# Nanobody design against an ArsR/SmtB family metalloregulator

A largely helical surface, with leucine, methionine and phenylalanine lying among polar side chains, poses a chemical problem: a binder must cover the nonpolar patches without denying the polar groups their hydrogen bonds. Here that surface belonged to an ArsR/SmtB family metalloregulatory transcription factor from Ectobacillus ponti. All structures and binding effects described were computed, and none was measured in a laboratory.

Target sequence, possibly a single domain: MAISKERFEEVADQLRVLSHPTRLQIMSLLFQNEKMNVSTIHATLDIPQSTASQHISKLKSAGLVQGTRDGLEILYEVNKENVQELKQAIQKAS

Starting nanobody: QVQLVETGGGLVQPGGSLRLSCTASGFTIRNQIMTWYRQAPGKQRELVAVIFEELGYTNYTDSVRGRFTISRDNTKNMVYLQMNSLKPEDTAVYYCNVLGGKSWGQGTQVTVSS

Predicted structure:
């Protein structure tokens, strides 16, 4: 059975976004620490905060990360449902 | 203590296969991005393969794509590199690590020669 054109394009976009070392490291940190704000992410990776924000924005746009407001900050976490669906799609295509 | 022990290297003819193993101790590979690098004589260490199993993500440098396969076993805390269709250009010392890790093992020598 063929994957819908829309779903195929979503998977391709998610894979394209993940093919960057910094974005992979952000995902690894969020898997390890559950929720993190941008200040902690950029400090942990030793990259500029604006750089971390740009990568987080790309991960959010691809549906891999989500943010929740907690007071004056946003806490980011892995979108576990979307990541599980991506992982299953990758395993099905291989 | 973080330790990485690479094994499985050897001398093989072109077209042959080898399976490298990496045993990690002092940390769990779960939720880590695990990598294989190689260093040929007189060259800098280069990334060969990446696995982030929690995402279902693997990637390879172009020169090994389709020939090498990275995998891991969280239960044994091990990472593997299956190398098929080996070429003389694959001759190098191979190392595993976490992405960005600063602790290196001794590596395992792969020599492809007729």
């Amino acid at each position: 059975m063929a994957i819908s054109k829309e779903r195929f394009e979503e998977v391709a976009d998610q894979l394209r976004v993940l093919s960057h070392p910094t974005r992979l490291q952000i995902m690894s940190l969020l898997f390890q620490n559950e929720k993190m704000n941008v200040s902690t992410i950029h400090a942990t990776l030793d990259i500029p905060q604006s750089t971390a924000s740009q990568h987080i924005s790309k991960l959010k746009s691809a549906g891999l990360v989500q943010g929740t407001r907690d007071g004056l900050e946003i806490l980011y976490e892995v979108n576990k449902e979307n990541v599980q669906e991506l992982k299953q799609a990758i395993q099905k295509a291989s | 203590q973080v330790q990485l022990v690479e094994t499985g290297g050897g001398l093989v003819q072109p077209g042959g296969s080898l399976r490298l193993s990496c045993t990690a101790s002092g940390f769990t590979i779960r939720n880590q991005i695990m990598t294989w690098y190689r260093q040929a004589p007189g060259k800098q260490r280069e990334l060969v393969a990446v696995i982030f199993e929690e995402l279902g993500y693997t990637n390879y440098t172009d020169s090994v794509r389709g020939r090498f396969t990275i995998s891991r076993d969280n239960t044994k805390n091990m990472v593997y590199l299956q190398m098929n269709s080996l070429k003389p250009e694959d001759t190098a010392v191979y190392y595993c690590n976490v992405l960005g890790g600063k602790s290196w093992g001794q590596g395992t020598q792969v020599t492809v020669s007729s």

Numbering runs sequentially along each chain and follows no antibody scheme. Every substitution was in the nanobody, and the residues it contacted are the target's. Each variant was made from, and compared with, the parent, meaning the best design so far.

## 1. Position 55

The first substitution was leucine 55 to tyrosine, in CDR2. The leucine had packed against target Leu18, Met27, Phe31 and Val83. Predicted binding was reduced, and the variant could not be placed reliably on the target. A large ring with a hydroxyl may have fitted this nonpolar pocket poorly.

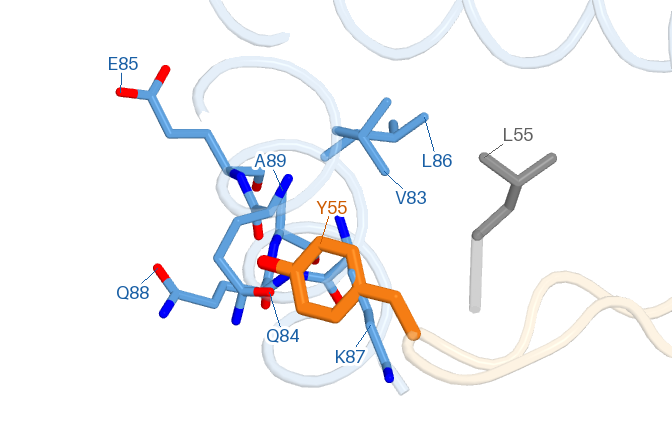
Leucine 55 (gray) to tyrosine (orange), overlaid on the parent's pose, with target residues including Val83, Leu86 and Lys87 in blue. In every panel, a dashed line is a polar contact in that particular model; some don't hold up in repeat predictions, and the text doesn't count them.

## 2. Positions 55, 57 and 99

This variant combined leucine 55 to phenylalanine, tyrosine 57 to phenylalanine and leucine 99 to phenylalanine. Beside the pocket holding Leu55, Tyr57 had lain against target Leu18 and Leu24 and hydrogen-bonded to Ser19; Leu99, in CDR3, had grazed Pro21 and Gln25. The result was a predicted loss, with no dependable pose. Crowding at 55 was again plausible, though the other substitutions could have contributed.

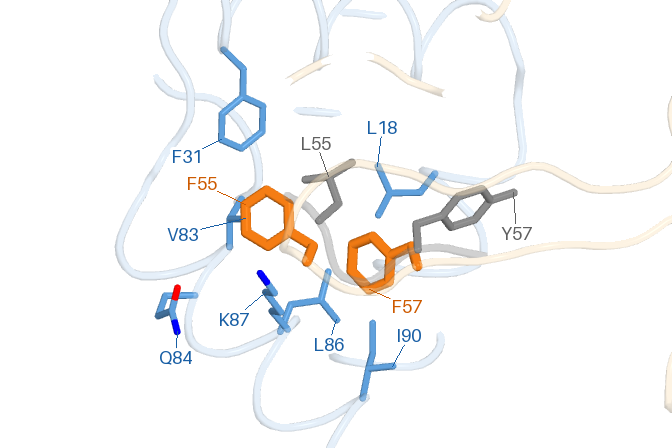
Phenylalanines 55 and 57 overlaid on the parent's pose, near target Leu18, Phe31 and Val83.

## 3. Position 55

Leucine 55 to valine shortened the side chain facing target Leu18, Met27, Phe31 and Val83. The modelled interface improved greatly, and this variant became the parent. Valine kept those contacts except Met27. The nanobody's Phe52 gained target Leu24, while its Glu53 lost a backbone hydrogen bond to Lys87. A compact, branched side chain probably let the loop settle better.

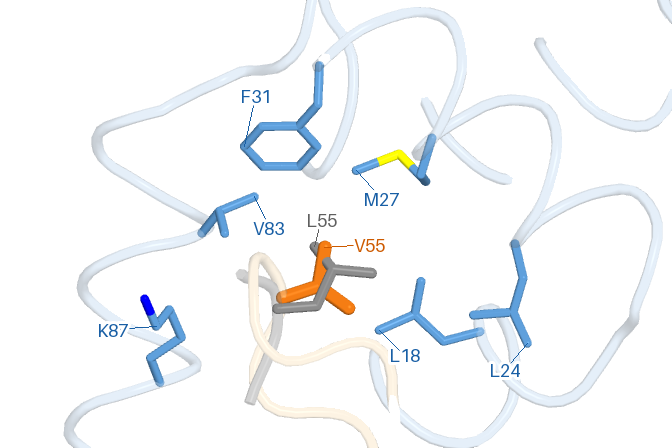
Leucine 55 to valine, with target Leu18, Met27, Phe31 and Val83.

## 4. Positions 28, 32 and 53

The substitutions were threonine 28 to serine and glutamine 32 to tyrosine in CDR1, and glutamate 53 to aspartate. Thr28 had made no lasting contact, the nanobody's Gln32 had brushed target Ser28 and Gln32, and Glu53 had just reached Lys87. Predicted binding was reduced. Tyr32 nevertheless packed against and hydrogen-bonded to target Gln32, and the other positions behaved as before, so the contacts did not explain the loss.

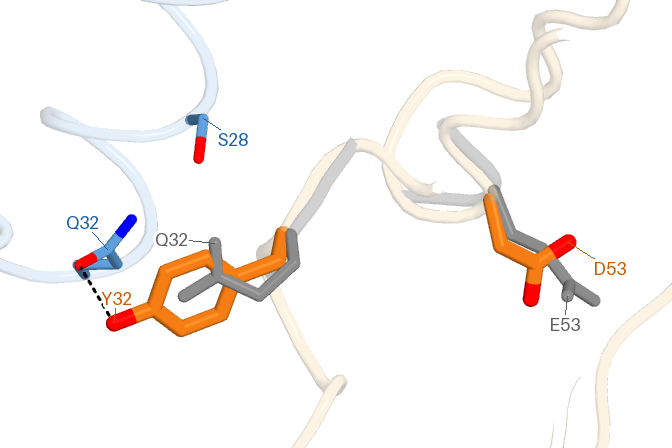
Glutamine 32 to tyrosine and glutamate 53 to aspartate, with target Ser28 and Gln32.

## 5. Position 54

Glutamate 54 to proline replaced a residue resting on target Phe31. Predicted binding was essentially unchanged, and the parent stayed. Proline kept the contact, and neighboring Glu53 formed a salt bridge with target Lys87. The charge at 54 appeared dispensable.

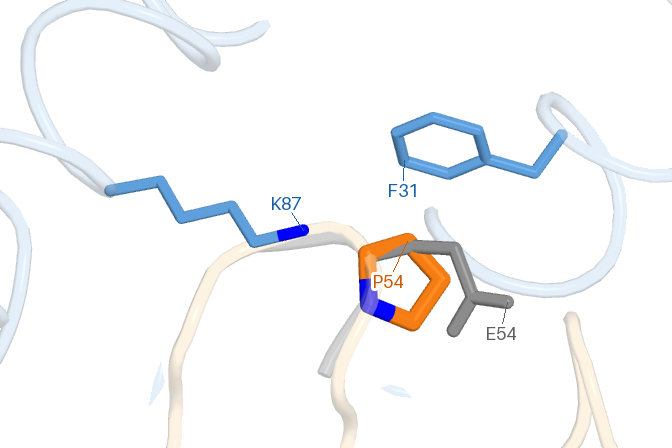
Glutamate 54 to proline, with target Phe31 and Lys87.

## 6. Positions 33, 52 and 54

Next came isoleucine 33 to asparagine, phenylalanine 52 to tyrosine and glutamate 54 to asparagine. Ile33 had covered target Leu24, Gln25 and Ser28; Phe52 had spanned Leu24, Met27, Ser28 and Phe31; Glu54 had touched Phe31. The modelled interface deteriorated severely, leaving no credible pose. Burying polar groups at 33 and 52 may have been costly, but neither was tested alone.

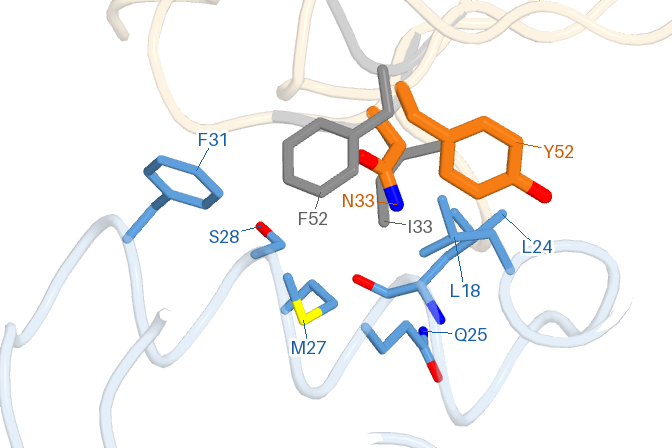
Tyrosine 52 and asparagine 33 overlaid on the parent's pose, near target Leu24, Met27, Ser28 and Phe31.

## 7. Positions 33, 55 and 99

This variant carried isoleucine 33 to tyrosine, valine 55 to alanine and leucine 99 to phenylalanine. Ile33 had contacted target Leu24, Gln25 and Ser28, Val55 had occupied the pocket, and Leu99 had met Pro21. A large predicted loss followed, and the binding position became uncertain. The rings may have crowded the target helix, or alanine may have underfilled the pocket.

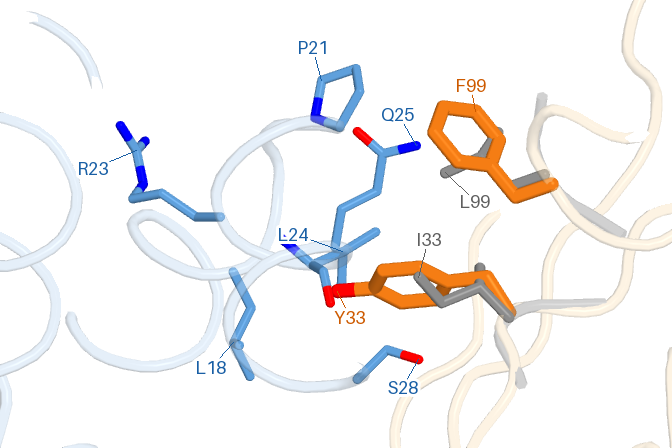
Tyrosine 33 and phenylalanine 99 overlaid on the parent's pose, near target Pro21, Leu24 and Gln25.

## 8. Positions 32, 33 and 54

Glutamine 32 to tyrosine was combined with isoleucine 33 to valine and glutamate 54 to proline. The old residues had, respectively, skimmed target Ser28 and Gln32, packed against Leu24, Gln25 and Ser28, and rested on Phe31. The predicted gain was large, and all three substitutions passed into the new parent.

Tyr32 packed against and hydrogen-bonded to target Gln32, Val33 touched only Leu24, and Pro54 retained Phe31. The nanobody's Glu53 gained a salt bridge and a backbone hydrogen bond to Lys87, and its Leu99 a backbone hydrogen bond to Gln25. Less bulk at 33 may have allowed a closer approach, although that substitution was never isolated.

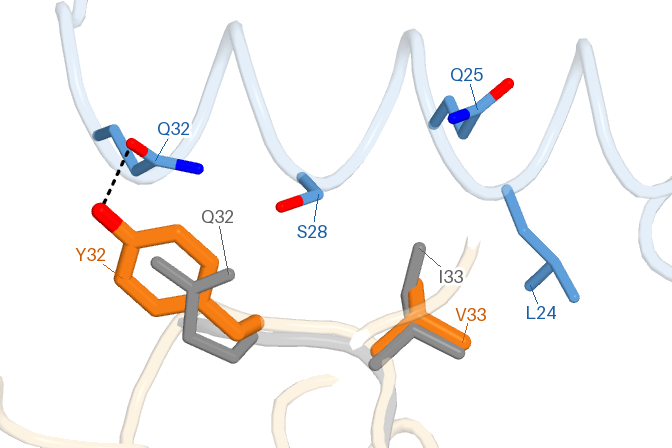
Isoleucine 33 to valine and glutamine 32 to tyrosine, with target Leu24, Gln25, Ser28 and Gln32.

## 9. Positions 32, 55 and 59

The substitutions were tyrosine 32 to proline, valine 55 to glycine and asparagine 59 to glycine. Tyr32 had engaged target Gln32, Val55 had sat against Leu18, Phe31 and Val83, and Asn59 had grazed Ser19. Predicted binding fell sharply, and no reliable complex emerged. Glycine would have emptied the pocket, and the backbone changes could also have distorted either loop.

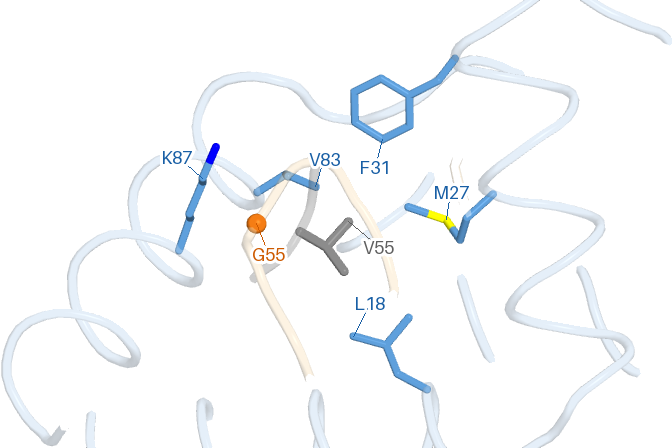
Valine 55 to glycine overlaid on the parent's pose, near target Leu18, Phe31 and Val83.

## 10. Positions 50, 52 and 100

Valine 50 to histidine accompanied phenylalanine 52 to glutamine and glycine 100 to serine. Val50 and Gly100 had lightly touched target Leu24 and Gln25, respectively, while Phe52 had covered Leu24, Met27, Ser28 and Phe31. The predicted loss was large, with no trustworthy pose. Losing the central ring was a likely cause, though its share could not be separated.

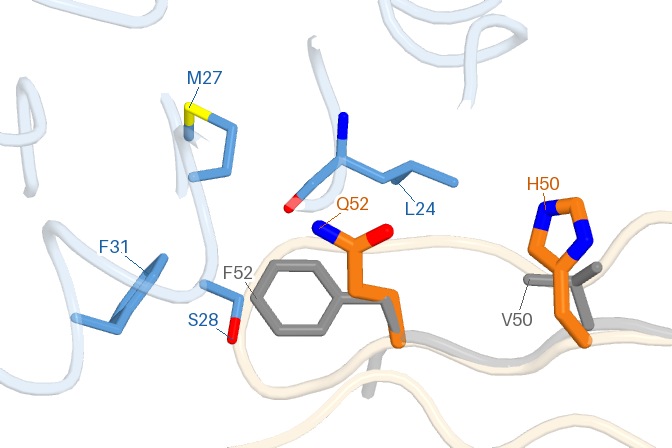
Glutamine 52 and histidine 50 overlaid on the parent's pose, near target Leu24, Met27 and Phe31.

## 11. Positions 31, 32 and 59

This variant made asparagine 31 to glutamine, tyrosine 32 to leucine and asparagine 59 to serine substitutions. Asn31 had packed against target Phe31, with a backbone hydrogen bond to Ser28; Tyr32 had engaged Gln32, and Asn59 had grazed Ser19. Predicted binding held about level, and the parent was retained.

Gln31 kept the old contacts, reached target Gln32 and hydrogen-bonded to the Phe31 backbone. Leu32 made only glancing contact, Ser59 made no steady contact, and the nanobody's Tyr57 lost its bond to Ser19. Gains and losses may have cancelled.

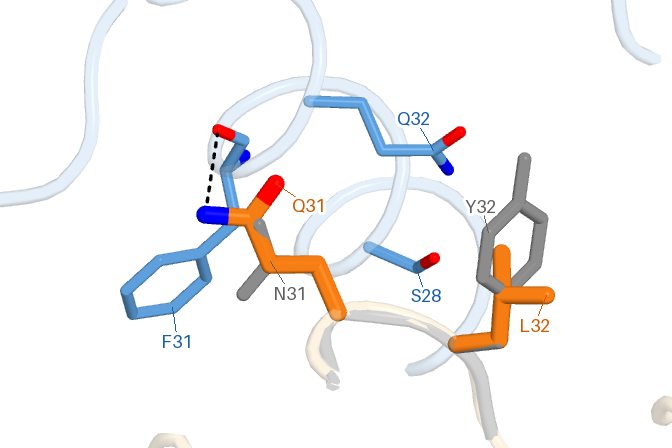
Asparagine 31 to glutamine and tyrosine 32 to leucine, with target Ser28, Phe31 and Gln32.

## 12. Positions 32, 53 and 55

Tyrosine 32 to aspartate, glutamate 53 to glutamine and valine 55 to glutamine altered the residues facing target Gln32, Lys87 and the nonpolar pocket, respectively. The modelled interface deteriorated greatly, and the pose was unresolved. Removing the charge opposite Lys87 and putting an amide in the pocket were both plausible causes.

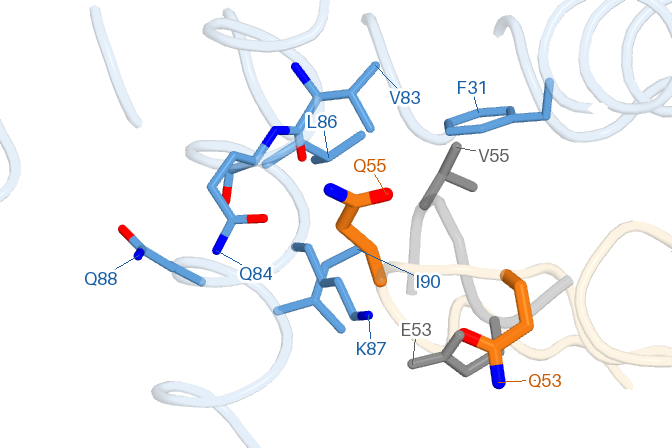
Glutamines 55 and 53 overlaid on the parent's pose, near target Phe31, Val83 and Lys87.

## 13. Position 54

Proline 54 to leucine changed a residue lying on target Phe31. Predicted binding was reduced. Leucine still touched Phe31, while the nanobody's Leu99 gained Leu24 and lost its backbone hydrogen bond to Gln25. The nanobody may have shifted, but the contacts gave no clear cause.

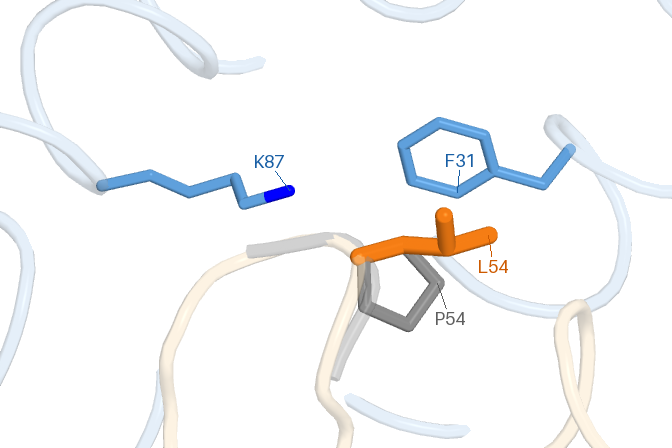
Proline 54 to leucine, with target Phe31 and Lys87.

## 14. Positions 28, 31 and 53

The substitutions were threonine 28 to serine, asparagine 31 to phenylalanine and glutamate 53 to aspartate. Thr28 had lacked steady contacts, Asn31 had met target Ser28 and Phe31, and Glu53 had paired with Lys87. There was no clear predicted gain or loss, so the parent stood. The new phenylalanine kept the Ser28 bond and packed against target Phe31 and Gln32, and Asp53 preserved both links to Lys87. Bonding through the backbone probably made position 31 tolerant.

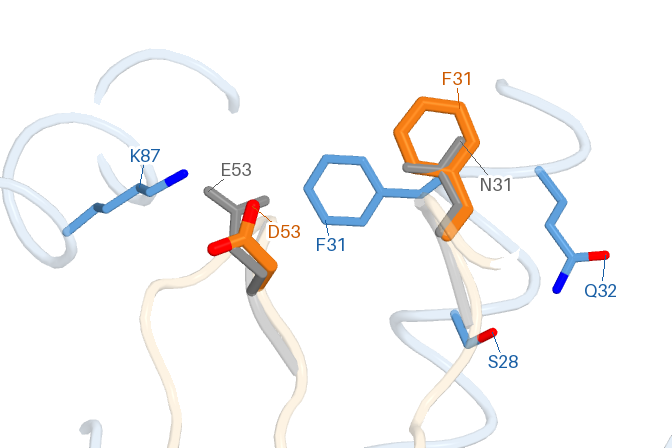
Asparagine 31 to phenylalanine and glutamate 53 to aspartate, with target Ser28, Phe31, Gln32 and Lys87.

## 15. Position 57

Tyrosine 57 to arginine replaced a ring that had covered target Leu18, Ser19 and Leu24 and hydrogen-bonded to Ser19. This alone brought a large predicted loss and left no convincing pose. A flexible, charged side chain was probably a poor cover for the leucines.

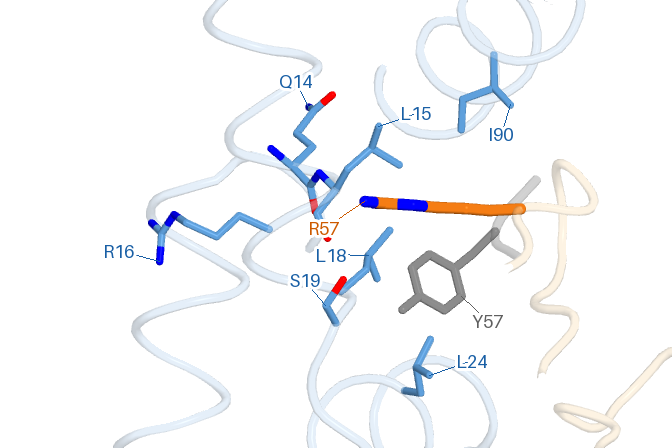
Tyrosine 57 to arginine overlaid on the parent's pose, near target Leu18, Ser19 and Leu24.

## 16. Position 32

Tyrosine 32 to asparagine removed a ring that had packed against and hydrogen-bonded to target Gln32. Predicted binding was about the same, and the parent remained. Asn32 kept a hydrogen bond to that residue, and the nanobody's Asn31 added a backbone one, while its Leu99 lost the bond to Gln25. The ring appeared unnecessary.

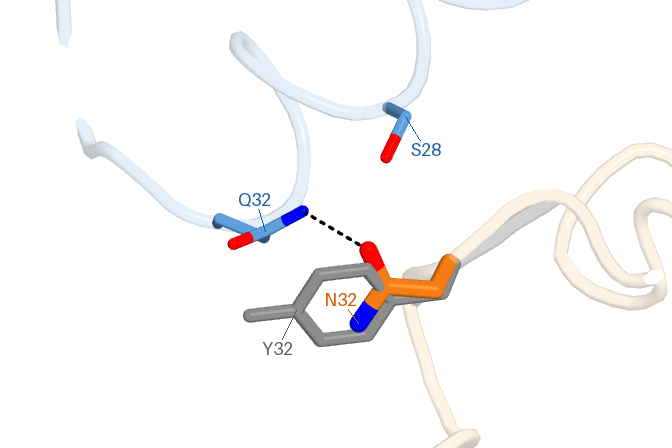
Tyrosine 32 to asparagine, with target Ser28 and Gln32.

## 17. Positions 28, 53 and 101

Threonine 28 to serine was combined with glutamate 53 to aspartate and glycine 101 to serine. Only Glu53, paired with target Lys87, had made steady contact. The modelled interface was effectively unchanged, and the parent was kept. Neither serine engaged the target, and Asp53 retained the salt bridge and backbone hydrogen bond, suggesting that either acid could serve.

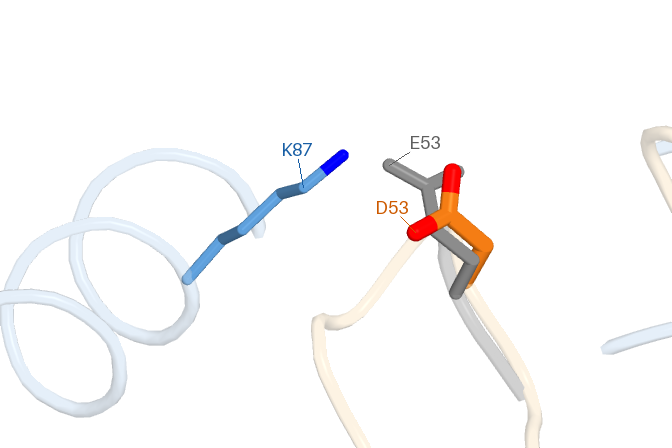
Glutamate 53 to aspartate, with target Lys87.

## The final design and what the target favors

Variant 8 was the best overall, with a confidently modelled interface and a large predicted gain over the start. It carried Tyr32, Val33, Pro54 and Val55.

Final sequence: QVQLVETGGGLVQPGGSLRLSCTASGFTIRNYVMTWYRQAPGKQRELVAVIFEPVGYTNYTDSVRGRFTISRDNTKNMVYLQMNSLKPEDTAVYYCNVLGGKSWGQGTQVTVSS

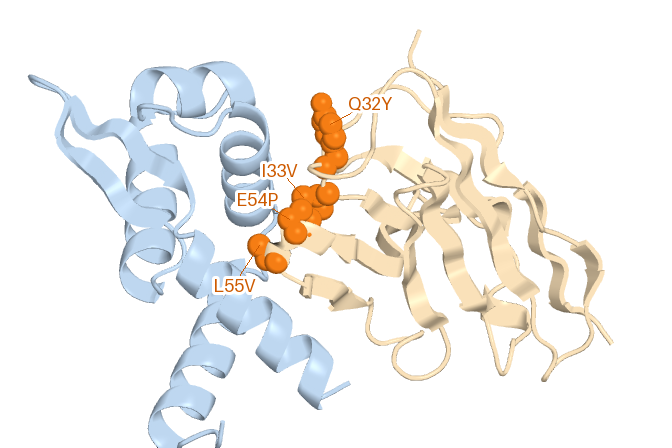
The final complex, with the target pale blue, the nanobody pale orange and side chains differing from the start as orange spheres.

The predictions favored a nonpolar core built on CDR2: valine at 55 against target Leu18, Phe31 and Val83, phenylalanine at 52 across Leu24, Met27 and Phe31, and tyrosine at 57 over Leu18 and Leu24 near Ser19. Valine at 33 and proline at 54 belonged to the best combination, without proof of individual benefit.

Around that core, the favored designs had an acid at 53 facing target Lys87, and the best had Leu99 against Pro21 and Gln25. Positions 31 and 32 accepted varied side chains, with 31 keeping its backbone bond to target Ser28.

The predictions argued most directly against tyrosine at 55, arginine at 57 and leucine at 54. On evidence from combined substitutions only, they also disfavored phenylalanine, very small or polar residues at 55, polar replacements at 52, and bulky or polar residues at 33.